Antibody Fv designs against a molybdopterin synthase sulfur carrier subunit

The target was the molybdopterin synthase sulfur carrier subunit from Gammaproteobacteria, a small protein that delivers sulfur during molybdenum cofactor synthesis.

Target sequence: MIKVLFFGRLGDIAGAEERKVSVPEQVRTVDDLRQLLGEDGEALAKALNEPQVMVAVNQDLVEWDHVFEDEDEVAFLPPVTGG

Starting antibody Fv: VH: EVQLVESGGGLVQPGGSLRLSCAASGYTFSDSQLHWVRQAPGKGLEWIGGIDLPYKIRIFSPKFKGRFTISADTSKNTAYLQMNSLRAEDTAVYYCARVDVETMDFYWGQGTLVTVSS VL: DIQMTQSPSSLSASVGDRVTITCRASSSDEYNEVHWYQQKPGKAPKLLIYSDDNLESGVPSRFSGSRSGTDFTLTISSLQPEDFATYYCQQYDYGWTFGQGTKVEIK

Structure prediction before any mutation:
């Protein structure tokens, strides 16, 4: 189980600011997780794949190839400058 | 008036540690980002990292991963830079900078000098 | 991950000259904006231009900024003796990148 947070407008699109997610064994990176979450619908898939969307693990920004661990908190952040 | 005052700089031996403080006033501390930038003598500006206080997210330049940490105490309107395993090349003036995420105004402190020398 | 390539690294110019300094971002994004700073020896950087082309309060109107795609430009329309300094561009989002600086020297 991991905790997934959606900040800003991403929460509106996801329909929640927070989810608990059970991940399949083959979902290892935060990019894998982004793709898994995008299977819920086209709007969320598009939003999470927008340029400048960032990802954090346990409150630290990481690269998309970061391998998360069980019990991690993964947060998706919209662009800072807006627009 | 927005004010940022860095403190805690000084002389430290290689391998040592130092904690810098950035005391902020004149704005709502928890609604902003606060960043650390350094400048070695005669060199350019180098971003170290920052903290986004609304989202409570730390942001680090990959170069400083593992040696430096950033924290904040919102009850004191103060951000901190913890520097460990210091080396001579860490000798620099260290600045903090506040970002208003609504207006993108940037405000800089005056800097504090860190000298790493035997 | 964005790189800012600033040019030239230094220049010499006479009082009254038009000076142009360029930064190029390594990737284009509608969220990329650039700040420009002036720094004199022993002083903190001073913000001149924010968000590509907005003049900071108290900055002389001879300074201006512009953008074309991934190319960002600072212009000093008529160089003054007090403009002898080093100039930096900065992109910002969650992570920051500075250009390497342009030292402007009076001939």
């Amino acid at each position: 189980m991991i905790k997934v947070l959606f900040f800003g407008r991403l929460g509106d699109i996801a329909g929640a600011e927070e989810r608990k997610v059970s991940v399949p064994e083959q979902v290892r990176t935060v990019d894998d997780l982004r793709q898994l979450l995008g299977e819920d619908g086209e709007a969320l898939a598009k939003a999470l794949n927008e340029p400048q969307v960032m990802v954090a693990v346990n409150q630290d920004l990481v690269e998309w190839d970061h391998v998360f661990e069980d019990e991690d908190e993964v947060a998706f952040l919209p662009p800072v400058t807006g627009g | 008036e927005v004010q940022l005052v860095e403190s805690g700089g000084g002389l430290v031996q290689p391998g040592g540690s130092l904690r810098l403080s950035c005391a902020a006033s004149g704005y709502t501390f928890s609604d902003s980002q606060l960043h650390w930038v350094r400048q070695a003598p005669g060199k350019g500006l180098e971003w170290i990292g920052g903290i986004d206080l609304p989202y409570k997210i730390r942001i680090f330049s990959p170069k400083f991963k593992g040696r430096f940490t950033i924290s904040a105490d919102t009850s004191k309107n103060t951000a901190y830079l913890q520097m460990n395993s210091l080396r001579a090349e860490d000798t620099a003036v260290y600045y903090c900078a506040r970002v208003d995420v609504e207006t993108m105004d940037f405000y800089w402190g005056q800097g504090t000098l860190v000298t790493v020398s035997s | 991950d964005i790189q800012m390539t600033q040019s030239p690294s230094s220049l010499s110019a006479s009082v009254g000259d038009r000076v142009t300094i360029t930064c190029r971002a390594s990737s284009s994004d509608e969220y990329n904006e650039v700040h420009w700073y002036q720094q004199k020896p022993g002083k903190a950087p001073k913000l001149l231009i924010y968000s590509d082309d907005n003049l900071e309060s108290g900055v002389p109107s001879r300074f201006s900024g512009s953008r074309s795609g991934t190319d960002f430009t600072l212009t000093i329309s008529s160089l003054q003796p007090e403009d002898f300094a080093t100039y930096y561009c900065q992109q910002y989002d969650y992570g920051w990148t500075f250009g390497q600086g342009t030292k402007v020297e009076i001939k």

The site combined a hydrophobic patch (Phe7, Met54, Ala56, Leu77), the loop from Asn58 to Leu61, the region around Gln52, and the tail from Pro78 onward. Binder residues carry H: for the heavy chain or L: for the light chain, numbered sequentially along each, and unprefixed residues belong to the target. Every structure and outcome here was computed, and none was measured in an assay. Each trial made its replacements on the template, meaning the best design up to that point.

Trial 1. Replacing L:aspartate 29 with glutamine, L:tyrosine 92 with lysine and L:aspartate 93 with tryptophan was predicted to be unfavorable, and the template stayed. L:Asp29 in CDR-L1 had hydrogen-bonded to Gln52. In CDR-L3, L:Tyr92 had rested on Thr81 and L:Asp93 had bonded to the Val80 backbone. The variant could not be placed reliably, so disruption of these contacts was only a plausible explanation.

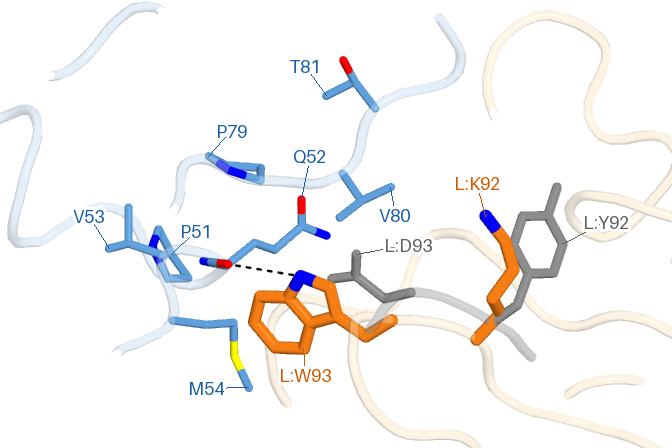
L:Asp93 to tryptophan and L:Tyr92 to lysine near Gln52, Val80 and Thr81, with old side chains gray, new ones orange and target residues blue. In every panel, a dashed line is a polar contact in that particular model; the text follows the consensus of the predictions, so the two can differ.

Trial 2. This trial changed H:tyrosine 55 to tryptophan and L:aspartate 93 to glutamate. Of template and variant, the better predicted binder was the template. H:Tyr55 in CDR-H2 had lain against Phe7 and Leu77. A larger ring might have crowded that patch, or the longer acid might have missed the Val80 backbone, but no dependable pose emerged to distinguish the two.

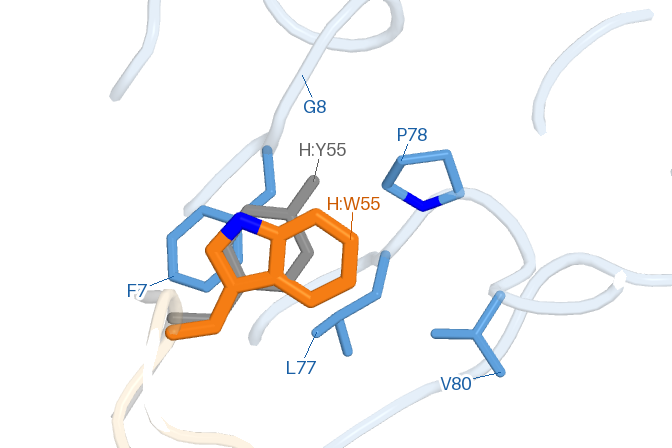
H:Tyr55 to tryptophan beside Phe7, Leu77 and Pro78.

Trial 3. With H:arginine 58 changed to tyrosine, L:aspartate 29 to leucine and L:aspartate 93 to methionine, the predicted hold on the target loosened, and the variant was dropped. H:Arg58 had paired its backbone with those of Gln59 and Leu61 and formed a salt bridge with Asp60. Tyrosine could not supply that charge, nor could the two hydrophobic replacements reproduce the aspartates' hydrogen bonds. The variant's placement remained uncertain.

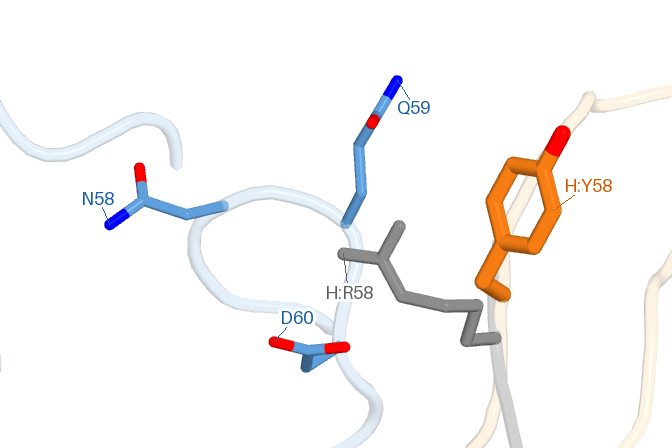
H:Arg58 to tyrosine beside Asn58, Gln59 and Asp60.

Trial 4. The variant changing L:aspartate 29 to glutamate, L:tyrosine 92 to valine and L:tyrosine 94 to tryptophan had predicted binding on par with the template, which was retained. L:Trp94 preserved the tyrosine's packing on Met54, Leu77 and Val80 and its hydrogen bond to the Pro78 backbone, suggesting room for either large aromatic. L:Glu29 lay against Pro51 instead of bonding to Gln52, and L:Val92 had no lasting contact. H:Val101 gained packing on Val80 as L:Asp93 lost it, and L:Tyr31 lost its backbone bond to Thr81.

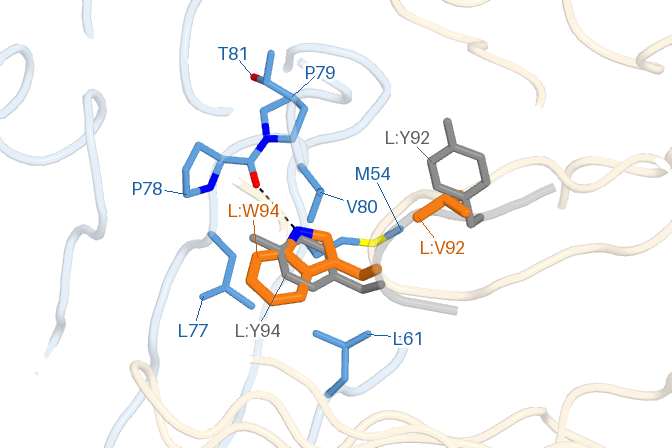
L:Tyr94 to tryptophan and L:Tyr92 to valine near Met54, Leu77, Pro78, Val80 and Thr81.

Trial 5. After H:isoleucine 57 became serine and L:aspartate 29 became tyrosine, the binder was predicted to bind far less readily, and the template stayed. H:Ile57 had sat among Phe7, Ala56, Gln59, Leu61 and Leu77. A small polar serine would probably leave this mostly hydrophobic hollow underfilled. However, the variant had no trustworthy pose and had also given up the aspartate that bonded to Gln52.

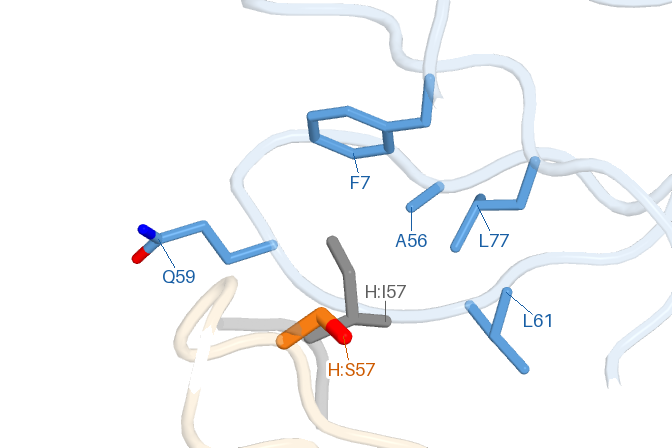
H:Ile57 to serine among Phe7, Ala56, Gln59, Leu61 and Leu77, with the variant laid onto the template's pose.

Trial 6. Changing H:isoleucine 57 to valine and L:asparagine 32 to alanine was predicted to be favorable, and the variant became the template. Valine kept a branched hydrophobic group against Ala56, Leu61 and Leu77, though it no longer reached Phe7 or Gln59. Neither residue at L:32 contacted the target consistently. Elsewhere, H:Tyr55 gained packing on Pro78, H:Arg58 on Gln59 and L:Tyr31 on Pro51. L:Tyr31 lost its contacts with Pro79 and Thr81, and L:Asp29 its packing on Gln52. The smaller valine may have let the binder settle differently, but the two replacements were not tested apart.

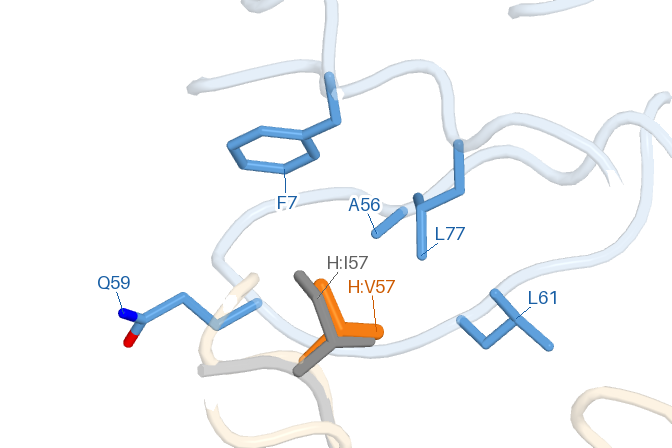
H:Ile57 to valine among Phe7, Ala56, Gln59, Leu61 and Leu77.

Trial 7. The replacements were H:glutamine 33 to histidine, H:lysine 56 to glycine and L:glutamate 33 to aspartate. Between this variant and the template, the prediction favored the template by a wide margin. H:Gln33 had only grazed Val80, H:Lys56 had brushed Gln59, and L:Glu33 had no persistent partner. These marginal contacts did not explain the loss, and the variant could not be positioned with confidence.

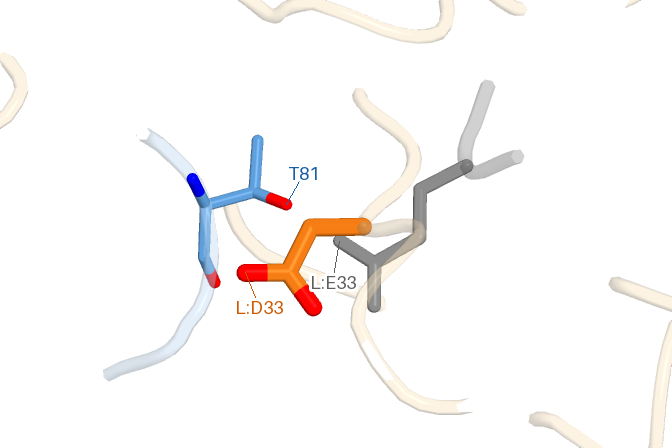
L:Glu33 to aspartate near Thr81.

Trial 8. With H:glutamine 33 changed to histidine, L:tyrosine 92 to phenylalanine and L:glycine 95 to leucine, the predicted hold tightened greatly, and all three were carried forward. H:His33 grazed Val80 as glutamine had, L:92 lacked a stable contact before and after, and L:Leu95 added only a light touch on Leu61. The contacts did not account for so large a gain. Leucine might have restrained CDR-L3, since glycine allows much more backbone freedom, but its contribution was not isolated.

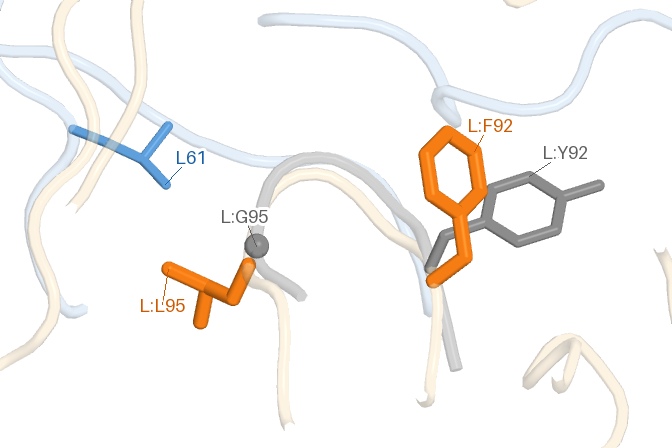
L:Tyr92 to phenylalanine and L:Gly95 to leucine, with the target's Leu61.

Trial 9. The variant changing H:tyrosine 55 to alanine, H:arginine 58 to tyrosine and L:aspartate 93 to asparagine had far weaker predicted binding than the template and was discarded. H:Ala55 still met Phe7 but lost Leu77 and Pro78. H:Tyr58 kept the backbone pairing while losing the Asp60 salt bridge, the bond to the Asn58 backbone and the packing on Gln59. L:Asn93 gained a bond to the Val80 backbone, and H:Met104 and L:Glu33 reached Gly82. These gains along the tail apparently could not offset the CDR-H2 losses.

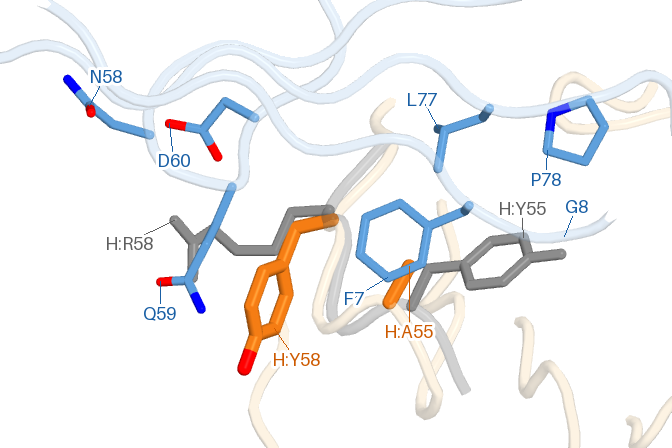
H:Arg58 to tyrosine and H:Tyr55 to alanine near Phe7, Asn58, Gln59, Asp60, Leu77 and Pro78.

Trial 10. Once H:lysine 56 became glycine, L:aspartate 29 asparagine and L:glutamate 33 aspartate, the binder was expected to bind less readily, so the template stayed. H:Gly56 made a backbone hydrogen bond to Gln59, which lysine had only brushed. L:29 and L:33 kept their faint contacts with Gln52 and Thr81, respectively. The contacts offered no clear reason for the decline.

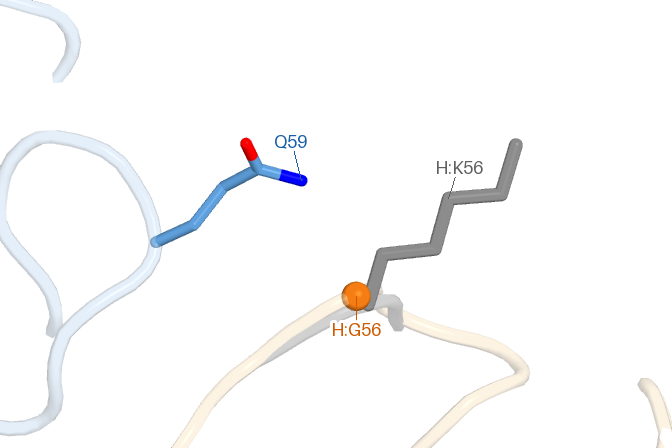
H:Lys56 to glycine beside Gln59.

Trial 11. Changing H:threonine 28 to isoleucine, H:lysine 56 to glycine and L:glutamate 33 to aspartate was unfavorable in the prediction, and none was kept. H:28 in CDR-H1 had no regular contact in either form, and this time H:Gly56 merely grazed Gln59. The shorter L:Asp33 lost its touch on Thr81, and H:Tyr55 came off Pro78. As in trials 7 and 10, the glycine and aspartate came together, so their effects could not be separated.

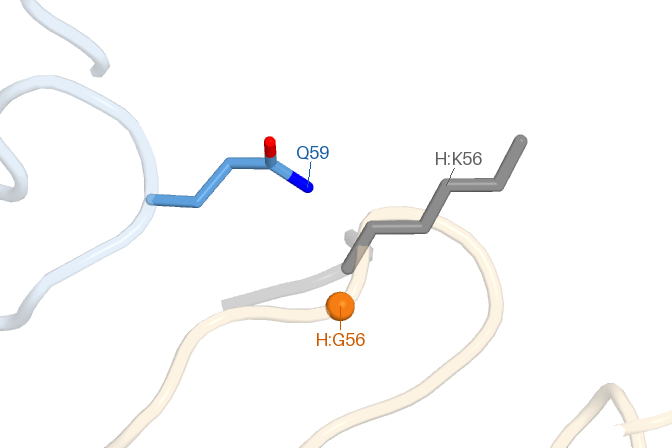
H:Lys56 to glycine, shown with Gln59.

Trial 12. This trial changed H:arginine 58 to tyrosine, L:tyrosine 31 to threonine and L:glutamate 33 to asparagine. The template was by far the better predicted binder of the two. H:Tyr58 again retained only the backbone pairing. L:Thr31 kept a backbone bond to Gln52 but lacked the ring that had covered Pro51 and Gln52, while L:Asn33 still brushed Thr81. Backbone bonds alone seemed insufficient once the side-chain contacts were gone.

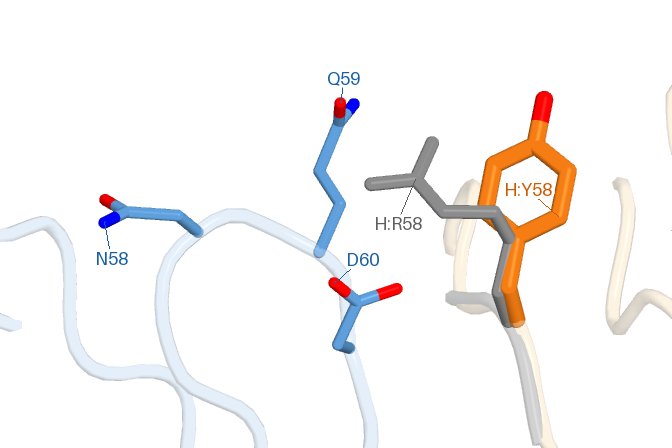
H:Arg58 to tyrosine next to Asn58, Gln59 and Asp60.

Trial 13. With H:tyrosine 55 changed to glycine, L:tyrosine 31 to phenylalanine and L:aspartate 93 to asparagine, the modelled hold loosened sharply, and the template stayed. L:Phe31 reproduced the tyrosine's contacts, and L:Asn93 gained bonds to Gln52 and the Val80 backbone. H:Gly55, however, scarcely reached Phe7 and lost Leu77 and Pro78, while H:Arg58 lost its Asn58 bond and Gln59 packing. The missing H:55 ring was the likeliest cause, perhaps because it also steadied the rest of CDR-H2.

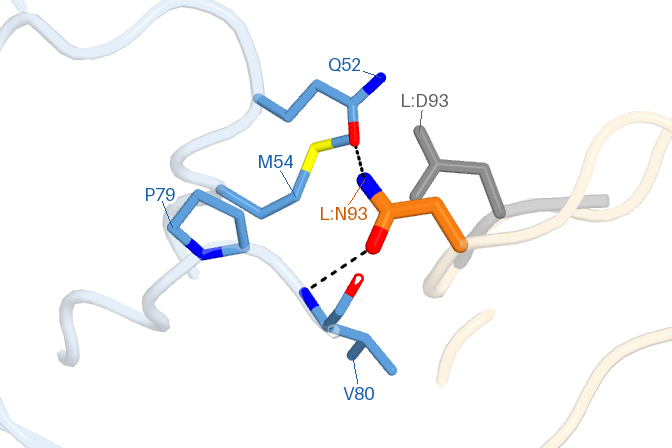
L:Asp93 to asparagine near Gln52, Met54, Pro79 and Val80.

Trial 14. The variant changing H:proline 54 to isoleucine, H:lysine 56 to glycine and H:aspartate 100 to tyrosine had stronger predicted binding than the template and took its place. H:Gly56 formed the backbone bond to Gln59, whereas H:54 in CDR-H2 and H:100 in CDR-H3 had no sustained contact before or after. That bond had also appeared in trial 10, so it could not explain the gain alone. The two other replacements may have acted through loop shape. Keeping L:Glu33 may also have mattered, since every earlier H:Gly56 variant had shortened it.

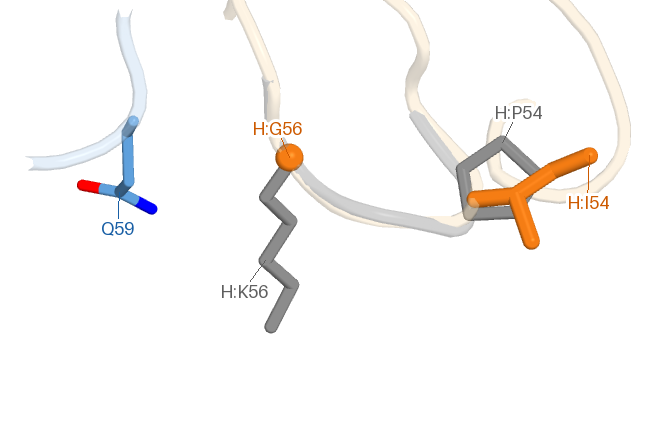
H:Lys56 to glycine and H:Pro54 to isoleucine, with the target's Gln59.

Trial 15. After L:glutamate 33 became arginine, L:aspartate 93 alanine and L:tyrosine 94 valine, the binder was predicted to bind much less readily, and the variant was set aside. In the template, L:Glu33 lay against Thr81 and L:Asp93 against Gln52. L:Tyr94 spanned Met54, Leu77 and Val80 and bonded to the Pro78 backbone. Unlike tryptophan, valine had neither the reach nor a side-chain donor for that role. With no credible pose, the charge reversal at L:33 and the truncation at L:93 also remained possible causes.

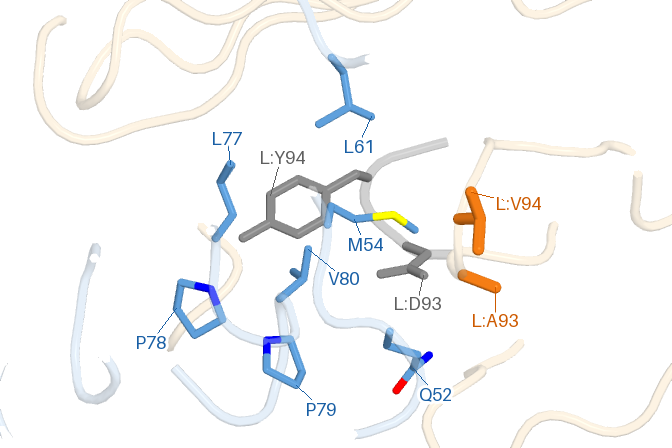
L:Tyr94 to valine and L:Asp93 to alanine near Gln52, Met54, Leu77, Pro78 and Val80, with the variant laid onto the template's pose.

Trial 16. Changing H:tyrosine 55 to serine, H:arginine 58 to glycine and H:isoleucine 59 to leucine was predicted to be strongly unfavorable, and the template stayed. These replacements removed the ring over Phe7, Leu77 and Pro78 and the charge facing Asp60, and reshaped the side chain resting on Leu61. No reliable pose was found, but the outcome agreed with earlier losses involving H:55 and H:58.

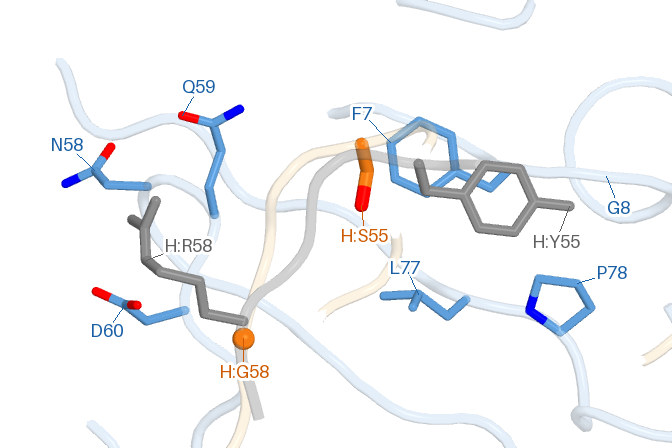
H:Arg58 to glycine and H:Tyr55 to serine near Phe7, Gln59, Asp60, Leu77 and Pro78, with the variant laid onto the template's pose.

The best design came from trial 14. It had a confidently modelled interface and was predicted to bind far better than the start. It carried H:Val57 and L:Ala32 from trial 6, H:His33, L:Phe92 and L:Leu95 from trial 8, and H:Ile54, H:Gly56 and H:Tyr100 from trial 14.

Final design: VH: EVQLVESGGGLVQPGGSLRLSCAASGYTFSDSHLHWVRQAPGKGLEWIGGIDLIYGVRIFSPKFKGRFTISADTSKNTAYLQMNSLRAEDTAVYYCARVYVETMDFYWGQGTLVTVSS VL: DIQMTQSPSSLSASVGDRVTITCRASSSDEYAEVHWYQQKPGKAPKLLIYSDDNLESGVPSRFSGSRSGTDFTLTISSLQPEDFATYYCQQFDYLWTFGQGTKVEIK

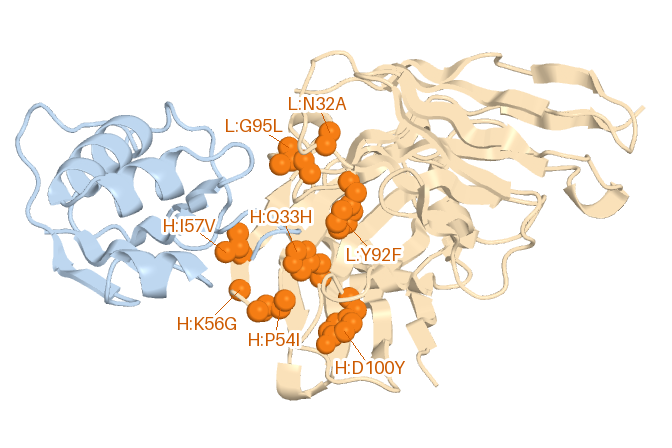
The whole final complex, with the target pale blue, the binder pale orange and side chains that differ from the start as orange spheres.

The predictions favored an interface carried by CDR-H2 and supported by light-chain aromatics. In CDR-H2, that meant tyrosine at H:55 over Phe7, Leu77 and Pro78, and a compact branched hydrophobe at H:57 against Ala56, Leu61 and Leu77. It also meant arginine at H:58, combining backbone pairing with the Asp60 salt bridge, and isoleucine at H:59 on Leu61. In the light chain, they favored a large aromatic with a hydrogen-bond donor at L:94 and a ring at L:31 over Pro51 and Gln52. H:Val101 and L:Phe92 completed the packing on Val80, and H:Met104 and L:Glu33 that on Thr81. One untested liability remained, the framework residue L:Asp1 lying close to the like charge of Glu63.

The predictions argued against small residues at H:55 or L:94, serine at H:57, and loss of the H:58 charge. Every variant that replaced H:Tyr55, L:Glu33 or L:Asp93 also fared worse, and new hydrogen bonds to the tail did not rescue variants with a weakened CDR-H2. Because replacements always came in groups, these preferences were inferences, and the favorable groups were best supported when kept together.